The target was [ribosomal protein bS18]-alanine N-acetyltransferase from Bacillota: MDRTAVRDMEERDLERVAEIEALSFSSPWSIEAFRKELRENSLAVYLVCEIDGELAGYMGMWKVVDEGHVTNVAVDPKFRGMGVGNELLSEMVIRARESNLVSMTLEVRVSNVQAIGLYKKHGFKDVGTRPKYYDNGEDAIIMWKTL

The starting binder was a nanobody, numbered sequentially along its chain: EVQLVESGGGLVQPGGSLRLSCAASGRKEIIYTDAWYRQAPGKGRELVAGITSDGYKPYADSVKGRFTISRDNAKNTLYLQMNSLRPEDTAVYYCVAFLEEERGKSDKARRFGLYWGQGTLVTVSS

Structure prediction before any mutation:
Amino acid sequence: MDRTAVRDMEERDLERVAEIEALSFSSPWSIEAFRKELRENSLAVYLVCEIDGELAGYMGMWKVVDEGHVTNVAVDPKFRGMGVGNELLSEMVIRARESNLVSMTLEVRVSNVQAIGLYKKHGFKDVGTRPKYYDNGEDAIIMWKTL
Amino acid sequence: EVQLVESGGGLVQPGGSLRLSCAASGRKEIIYTDAWYRQAPGKGRELVAGITSDGYKPYADSVKGRFTISRDNAKNTLYLQMNSLRPEDTAVYYCVAFLEEERGKSDKARRFGLYWGQGTLVTVSS
């Protein structure tokens, strides 16, 4: 039985966050980039998800006026299939409503069927495409959720 | 490097008006959104009004009908016309620019450049 908890990202999390970032992305943020975000960006929300006290994933969102722009969502591969992404997104939607945001938006690879499914489950809708958005020439789907 | 400088703050009686200006310099990037935020004593920063690149102008509920955001692109200047001012509008007002980074094309969502002005104090008092 796994004990899942979502909470604000803290500086003590950053070594583990950087590990997950490196496992998840070809051009990972540095630990110092995350530290700067936590210290200096009052318009960002960063969450971590723990399973039995172990950091399993994280998510970021920027509050751009009245819109929440999801920036990063990453789950450690060893914790896939355990609902980490769902728990992170559920809490981020709560935080967005508490901040009086009217919408949330994100970009996602057209090939990332699992993430698209997760976002649709949470009421995000496909509203357009950014052609050749990613480094490999892949399109992004633009998704929006009304809050 | 983007610099934002606010002006136009001051002391005004309830019911009065002020016009805030924000001069931008050093901008080489496309601004996604310009905005005004404010911070009252002992409180966090809150959105007042924004203007996006496509002309959408969200306002905080507390200022709708009283405040108007506008932008003069030729002068790189953002404005906030504040009418029917109330004591609860007392705050430091900050100009903010969200700049879209054209090249955030890794596996991640786009990042913004975020720039804040120094703030201008508005005091609404009898």
């Amino acid at each position: 039985m796994d004990r899942t908890a979502v909470r604000d990202m803290e500086e003590r999390d950053l070594e583990r966050v950087a590990e997950i970032e490196a496992l998840s992305f070809s051009s990972p943020w540095s630990i110092e980039a995350f530290r700067k975000e936590l210290r200096e960006n009052s318009l960002a929300v960063y969450l971590v998800c723990e399973i039995d006290g172990e950091l399993a994933g994280y998510m970021g969102m920027w509050k751009v006026v009245d819109e929440g722009h999801v920036t990063n969502v990453a789950v450690d591969p060893k914790f896939r299939g355990m609902g980490v992404g769902n728990e992170l997104l559920s809490e981020m939607v709560i935080r967005a409503r508490e901040s009086n945001l009217v919408s949330m938006t994100l970009e996602v690879r057209v090939s990332n069927v699992q993430a698209i499914g997760l976002y649709k489950k949470h009421g995000f809708k496909d509203v357009g495409t950014r052609p050749k958005y990613y480094d490999n020439g892949e399109d992004a789907i633009i998704m929006w959720k009304t809050l | 490097e983007v610099q934002l400088v606010e002006s136009g703050g001051g002391l005004v009686q309830p019911g009065g008006s002020l016009r805030l200006s924000c001069a931008a310099s050093g901008r080489k990037e496309i601004i996604y959104t310009d905005a005004w935020y404010r911070q009252a004593p002992g409180k966090g920063r809150e959105l007042v009004a924004g203007i996006t690149s496509d002309g959408y102008k969200p306002y905080a509920d507390s200022v709708k009908g009283r405040f108007t955001i506008s932008r003069d692109n030729a002068k790189n200047t953002l404005y906030l016309q504040m009418n029917s001012l109330r004591p609860e509008d007392t705050a430091v007002y900050y100009c903010v620019a969200f700049l879209e980074e054209e090249r955030g094309k890794s596996d991640k969502a786009r990042r913004f450049g975020l720039y804040w002005g120094q703030g201008t104090l508005v005091t609404v008092s009898s």

Every structure and binding outcome described here came from prediction, and none from measurement.

The first round made two replacements in the binder, P58K and S106L. P58, in CDR2, had rested against target V65 and D66, while S106, in CDR3, had only grazed target S27, R109, Y134 and D135. The pair was predicted to be strongly deleterious. No reliable binding arrangement emerged, so new contacts could not be assigned. Losing the compact, rigid proline may have spoiled the fit against the target loop, although the leucine could also have been responsible.

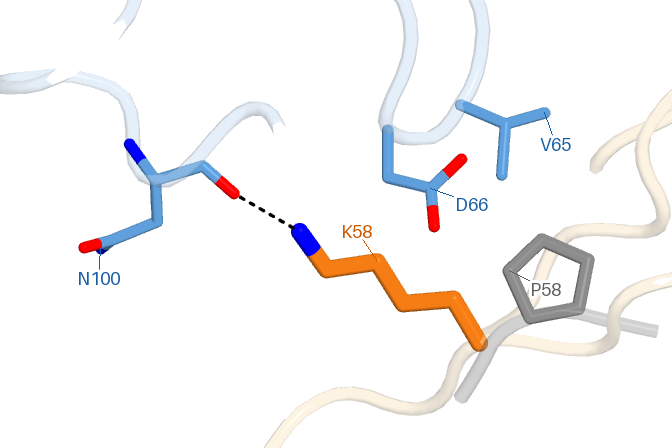
Binder P58K beside target V65, D66 and N100, with the old side chain in gray, the new one in orange and target residues in blue. In every panel, a dashed line is a polar contact in that particular model; only those that persist from model to model count as bonds in the text.

Round two combined E102D and K108G in CDR3. E102 had no lasting contact, whereas K108 formed a salt bridge with target E21 and lay against F25, W29 and N72. The variant was predicted to bind better and became the parent, the design on which further replacements were made. D102 remained free of the target, and G108 only brushed F25, W29 and N72. Binder Y32 gained packing on target E67, binder R110 exchanged its proximity to target R130 for contact with W62, and binder A109 released target T71. Glycine may have let the loop settle more comfortably, but its effect was not separated from that of D102.

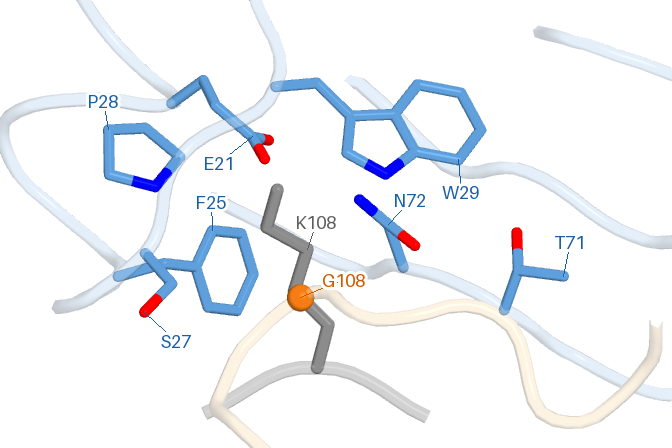
Binder K108G with target E21, F25, W29 and N72.

Round three tested F112L, at a CDR3 position whose ring lay against target V64 and H69. The result was a large predicted loss. Leucine touched target W62 and H69, the binder shifted, and its Y32 lost both packing and a hydrogen bond with target E67. Hydrophobicity alone was apparently insufficient where a broad, flat ring had fitted.

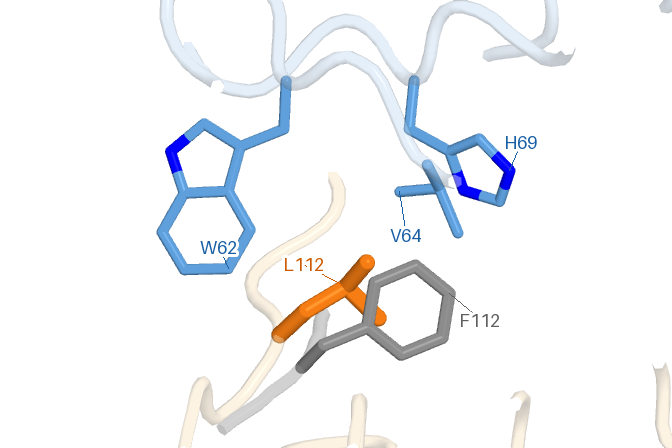
Binder F112L among target W62, V64 and H69.

In round four, Y32I replaced a CDR1 tyrosine that contacted target V64, E67 and H69 and hydrogen-bonded to E67. It ranked far worse than the parent and could not be placed on the target with confidence. Isoleucine has neither an aromatic face nor a hydroxyl, and so probably could not serve this partly nonpolar, partly charged patch.

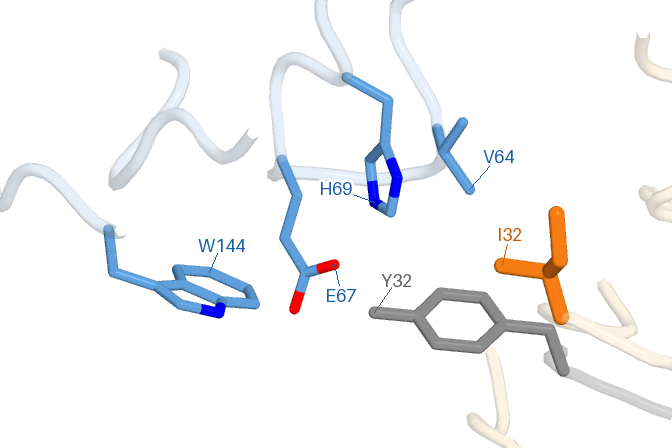
Binder Y32I with target V64, E67, H69 and W144.

Round five reversed a CDR3 charge with E100R, where the glutamate had made no stable target contact. The variant was predicted to bind much worse. The arginine formed a salt bridge with target E107 but also approached target R130, and the binder moved, losing the packing of its Y32 on target E67 and its R110 on target W62. Repulsion and displacement plausibly outweighed the new ion pair.

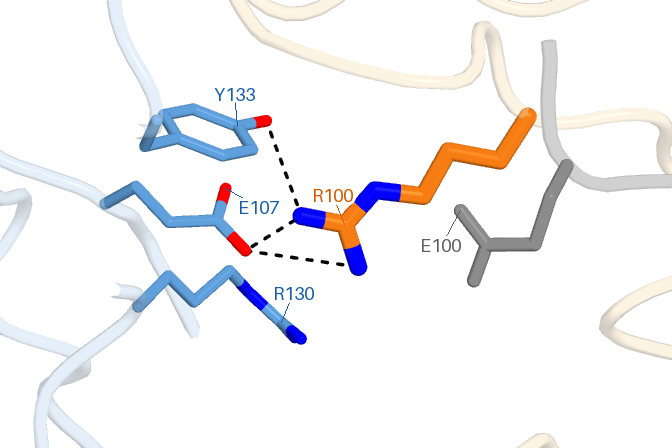
Binder E100R near target E107, R130 and Y133.

Round six paired R110N with G113E in CDR3. R110 had lain against target W29 and W62 and formed a salt bridge with E37; G113 had no regular partner. The combination was predicted to be highly deleterious. N110 merely skimmed target W29, and E113 found nothing to hold. A short, neutral amide probably could not supply arginine's reach or charge, though replacing the glycine may also have strained the loop.

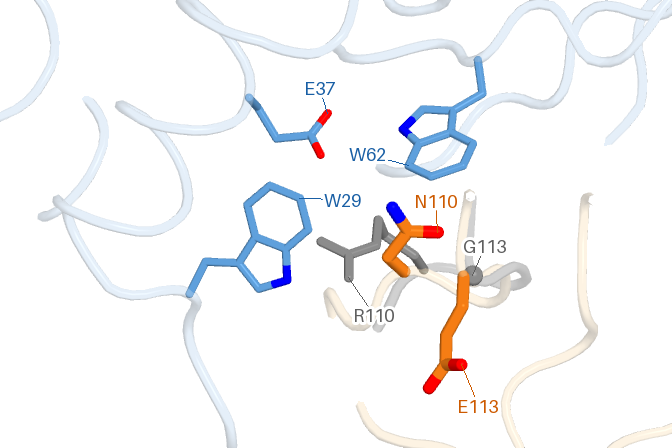
Binder R110N and G113E with target W29, E37 and W62.

Round seven introduced D54R in CDR2 and A109K in CDR3, at positions that had not consistently touched the target in the parent. This variant ranked far worse. R54 reached target W144, and K109 lay among target F25, W29 and N72 with a salt bridge to E21, much as binder K108 once had. However, binder Y32 lost its hold on target V64 and E67. The added contacts seemed to come at the expense of more valuable ones.

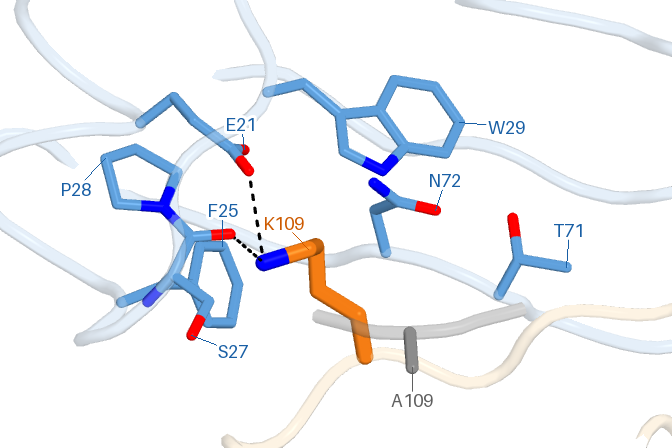
Binder A109K with target E21, F25, W29 and N72.

In round eight, P58N accompanied G108K, which restored the original lysine. P58 had contacted target V65 and D66, and G108 had lightly touched target F25, W29 and N72. A large predicted loss followed, with no dependable model of the complex. Because the starting design had docked with K108 present, suspicion fell again on losing the proline, although that change was never tested alone.

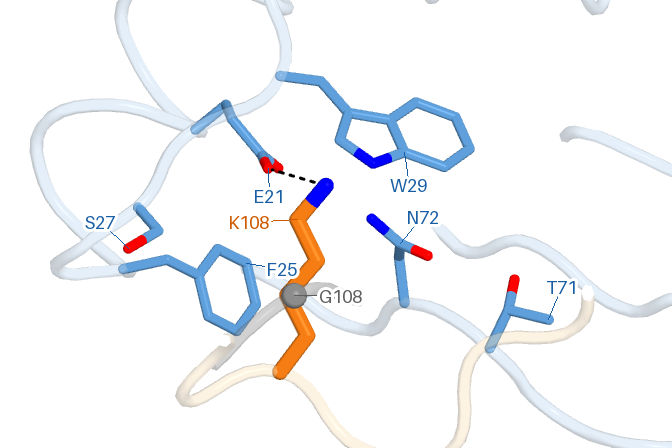
Binder G108K beside target E21, F25, W29 and N72.

Round nine made the single CDR3 replacement R111P. The arginine had formed a salt bridge with target E107 while lying close to the positive charge of target R130. The change was predicted to be beneficial, and it joined E102D and K108G in the new parent. Proline nestled against W62, H69 and T71 on the target's strands. Its small nonpolar ring probably suited that surface, and it may also have helped by stiffening the loop and removing a repulsion.

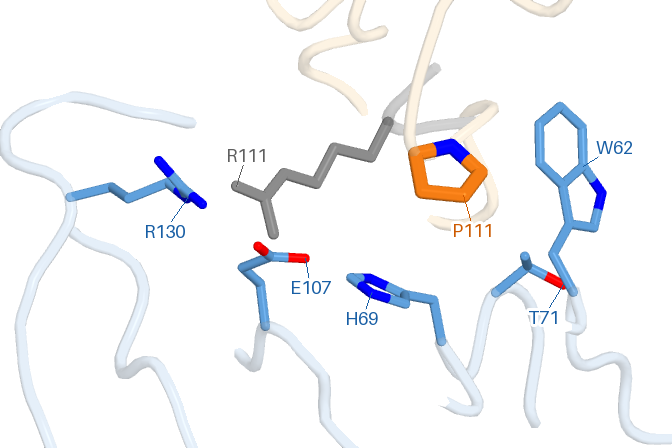
Binder R111P with target W62, H69, T71, E107 and R130.

Round ten tried E100R in this new parent, where the glutamate still had no persistent target contact. Predicted binding was much worse, and no trustworthy orientation was found. With no contacts to inspect, the cause remained uncertain, but the penalty evidently did not depend on having an arginine at binder position 111.

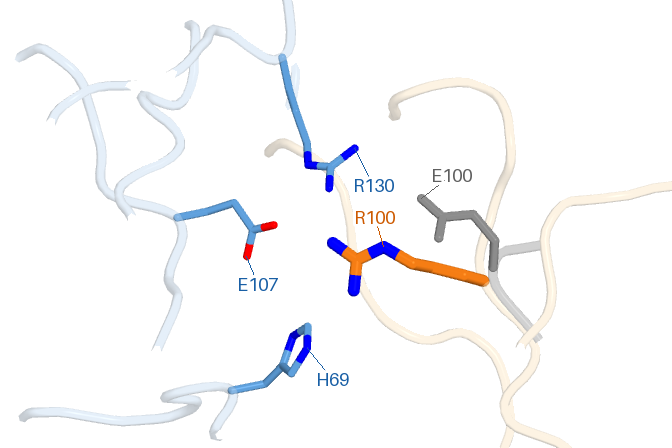
Binder E100R, laid onto the parent's pose, near target H69, E107 and R130.

Round eleven combined E100R with F112L, altering both the unengaged glutamate and the ring that covered target V64 and H69. The pair ranked far below the parent and gave no convincing complex. Each replacement had been unfavorable alone, and nothing suggested that either compensated for the other.

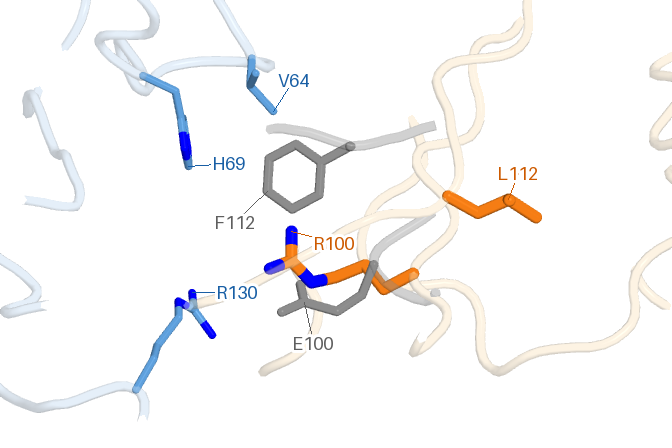
Binder F112L and E100R, laid onto the parent's pose, with target V64, H69 and R130.

In round twelve, T52G removed a CDR2 side chain that had no sustained contact with the target. It was predicted to be strongly deleterious. Glycine made no lasting contact either, yet binder Y32 parted from target V64 and E67. Contacts at position 52 did not explain this; the threonine may have supported the shape of the binder's own loops.

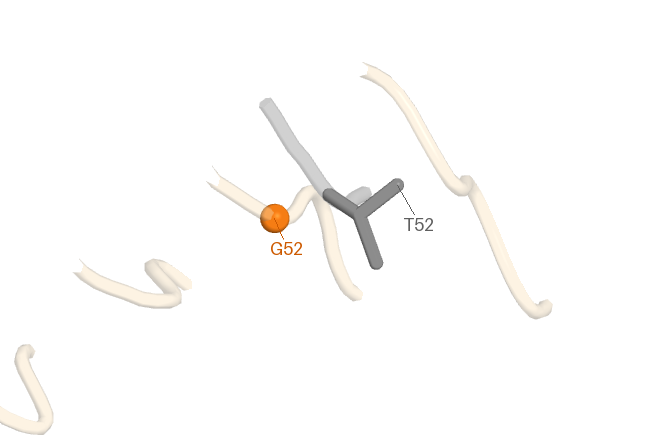
Binder T52G, with no target residue near enough to be drawn.

Round thirteen joined Y32I to A109K. Y32 had engaged target V64, E67 and H69, while A109 had only grazed target W29 and T71. The outcome was a large predicted loss. I32 kept just a glancing contact with H69, while K109 reached target F25, W29 and N72, paired with E21 and hydrogen-bonded to the S27 backbone. Binder Y37 lost its hydrogen bond to the target V65 backbone, and binder D107 its salt bridge with target R109. A well-connected lysine apparently could not make up for the missing tyrosine.

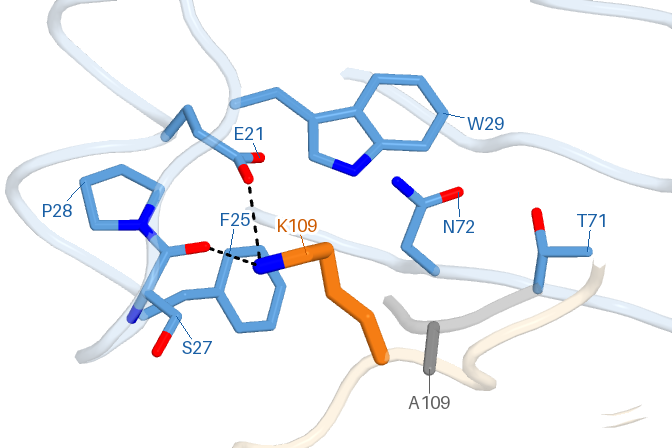
Binder A109K among target E21, F25, S27, W29 and N72.

Round fourteen changed neighboring CDR3 residues with R103K and G104I. R103 had formed a salt bridge with target E107, near R130, and leaned on Y133, to which the binder's G104 backbone was hydrogen-bonded. The pair was predicted to be roughly neutral, and the parent was retained. K103 had no steady partner, whereas I104 lay against target Y134 and D135. New packing and relief from charge repulsion may have balanced the lost interactions.

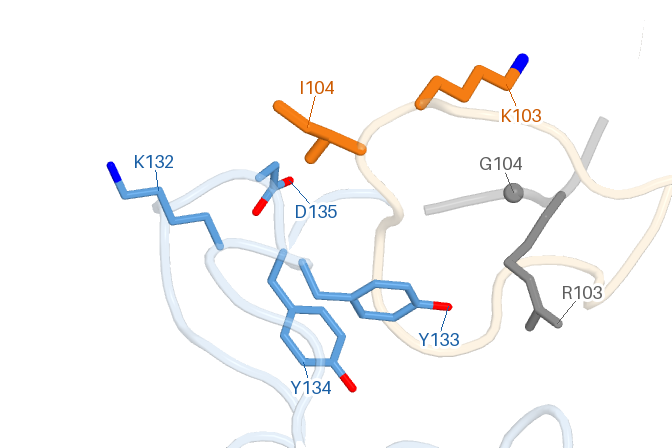
Binder G104I and R103K with target K132, Y133, Y134 and D135, the parent laid onto the new pose.

Round fifteen brought together D54R and E100R, replacing two acidic residues that had no stable target contacts. The variant was predicted to bind far worse. R54 met target W144, and R100 hydrogen-bonded to target H69 and paired with E107, again close to R130. The binder shifted, and its Y32 let go of target V64 and E67. Given the earlier rounds, E100R could have accounted for the loss, leaving the effect of D54R unresolved.

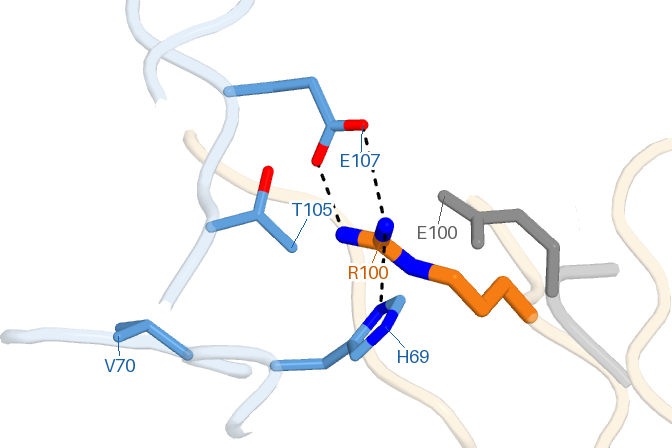
Binder E100R with target H69, V70, T105 and E107, the parent laid onto the new pose.

Round sixteen tested R103F alone, removing the arginine that lay by target E107, R130 and Y133. It ranked much worse. The phenylalanine settled instead on target V64 and H69, the binding orientation changed, and binder Y32 lost its contacts with target V64 and E67. Since the arginine's contacts had been given up at little net cost in round fourteen, the likelier problem was a new ring competing for the surface that Y32 already used.

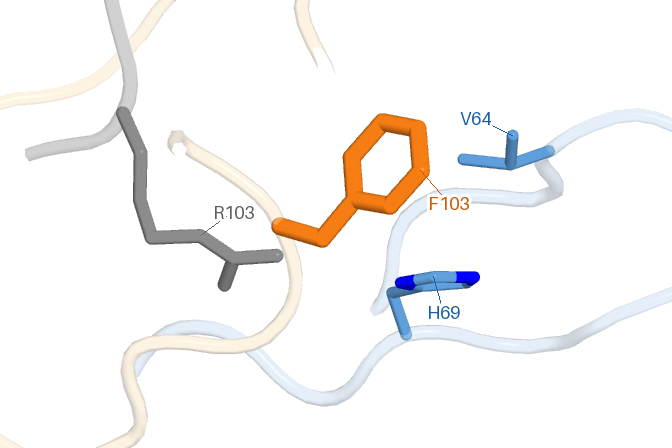
Binder R103F with target V64 and H69, the parent laid onto the new pose.

Round seventeen combined A109K and R110N. A109 had lightly touched target W29 and T71, and R110 had rested on target W62. Together they produced a large predicted loss. K109 contacted target W29 and N72, while N110 scarcely reached W62. The binder shifted, bringing its R103 onto target H69 and drawing its Y32 away from target V64 and E67. Either replacement might have disturbed the seating of CDR3, as neither was examined alone.

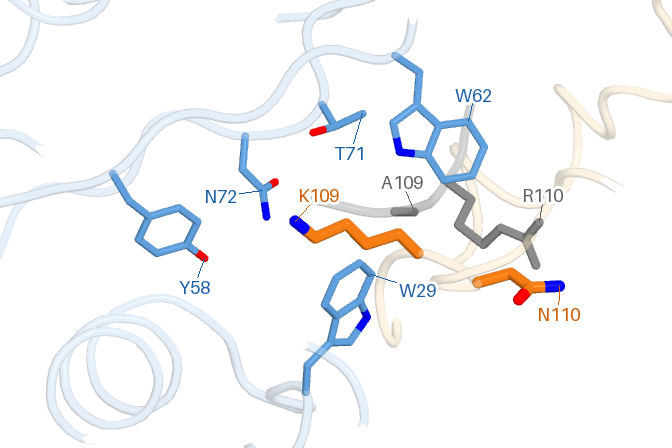
Binder A109K and R110N with target W29, Y58, W62, T71 and N72.

The best design was the parent established in round nine, carrying E102D, K108G and R111P. It ranked far better than the starting nanobody, and its interface was predicted with moderate confidence.

Its sequence was: EVQLVESGGGLVQPGGSLRLSCAASGRKEIIYTDAWYRQAPGKGRELVAGITSDGYKPYADSVKGRFTISRDNAKNTLYLQMNSLRPEDTAVYYCVAFLEEDRGKSDGARPFGLYWGQGTLVTVSS

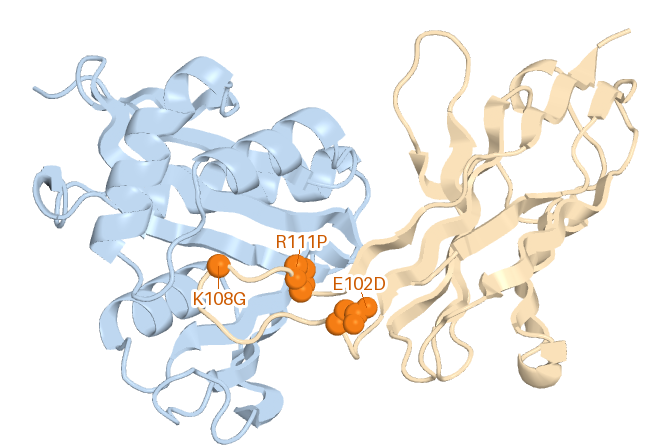
The whole final complex, with the target in pale blue, the binder in pale orange and the side chains that differ from the start as orange spheres.

Overall, the predictions favored aromatic rings on target V64 and H69: a tyrosine at binder position 32, which also hydrogen-bonded to target E67, and a phenylalanine at 112. Aliphatic substitutes at either position were strongly disfavored. Beside them, a compact proline at 111 suited target W62, H69 and T71. Evidence from paired replacements also pointed, less firmly, to proline at binder position 58, glycine at 108 and arginine at 110. Binder T33, Y37, L47, F98, L114 and W116 covered the nonpolar surface around target L43 and V65, while binder Y56 and D107 made polar links to target D66 and R109, respectively, although none of these positions was varied.

The predictions disfavored arginine at binder position 100, where reaching target E107 also meant approaching R130, along with phenylalanine at 103 and glycine at the seemingly idle position 52. No variant that added a lysine at 108 or 109 ranked better, even when it gained a salt bridge to target E21. The favored binder kept Y32 and F112 seated on the target's strands, with a CDR3 that fitted around them without pulling them away.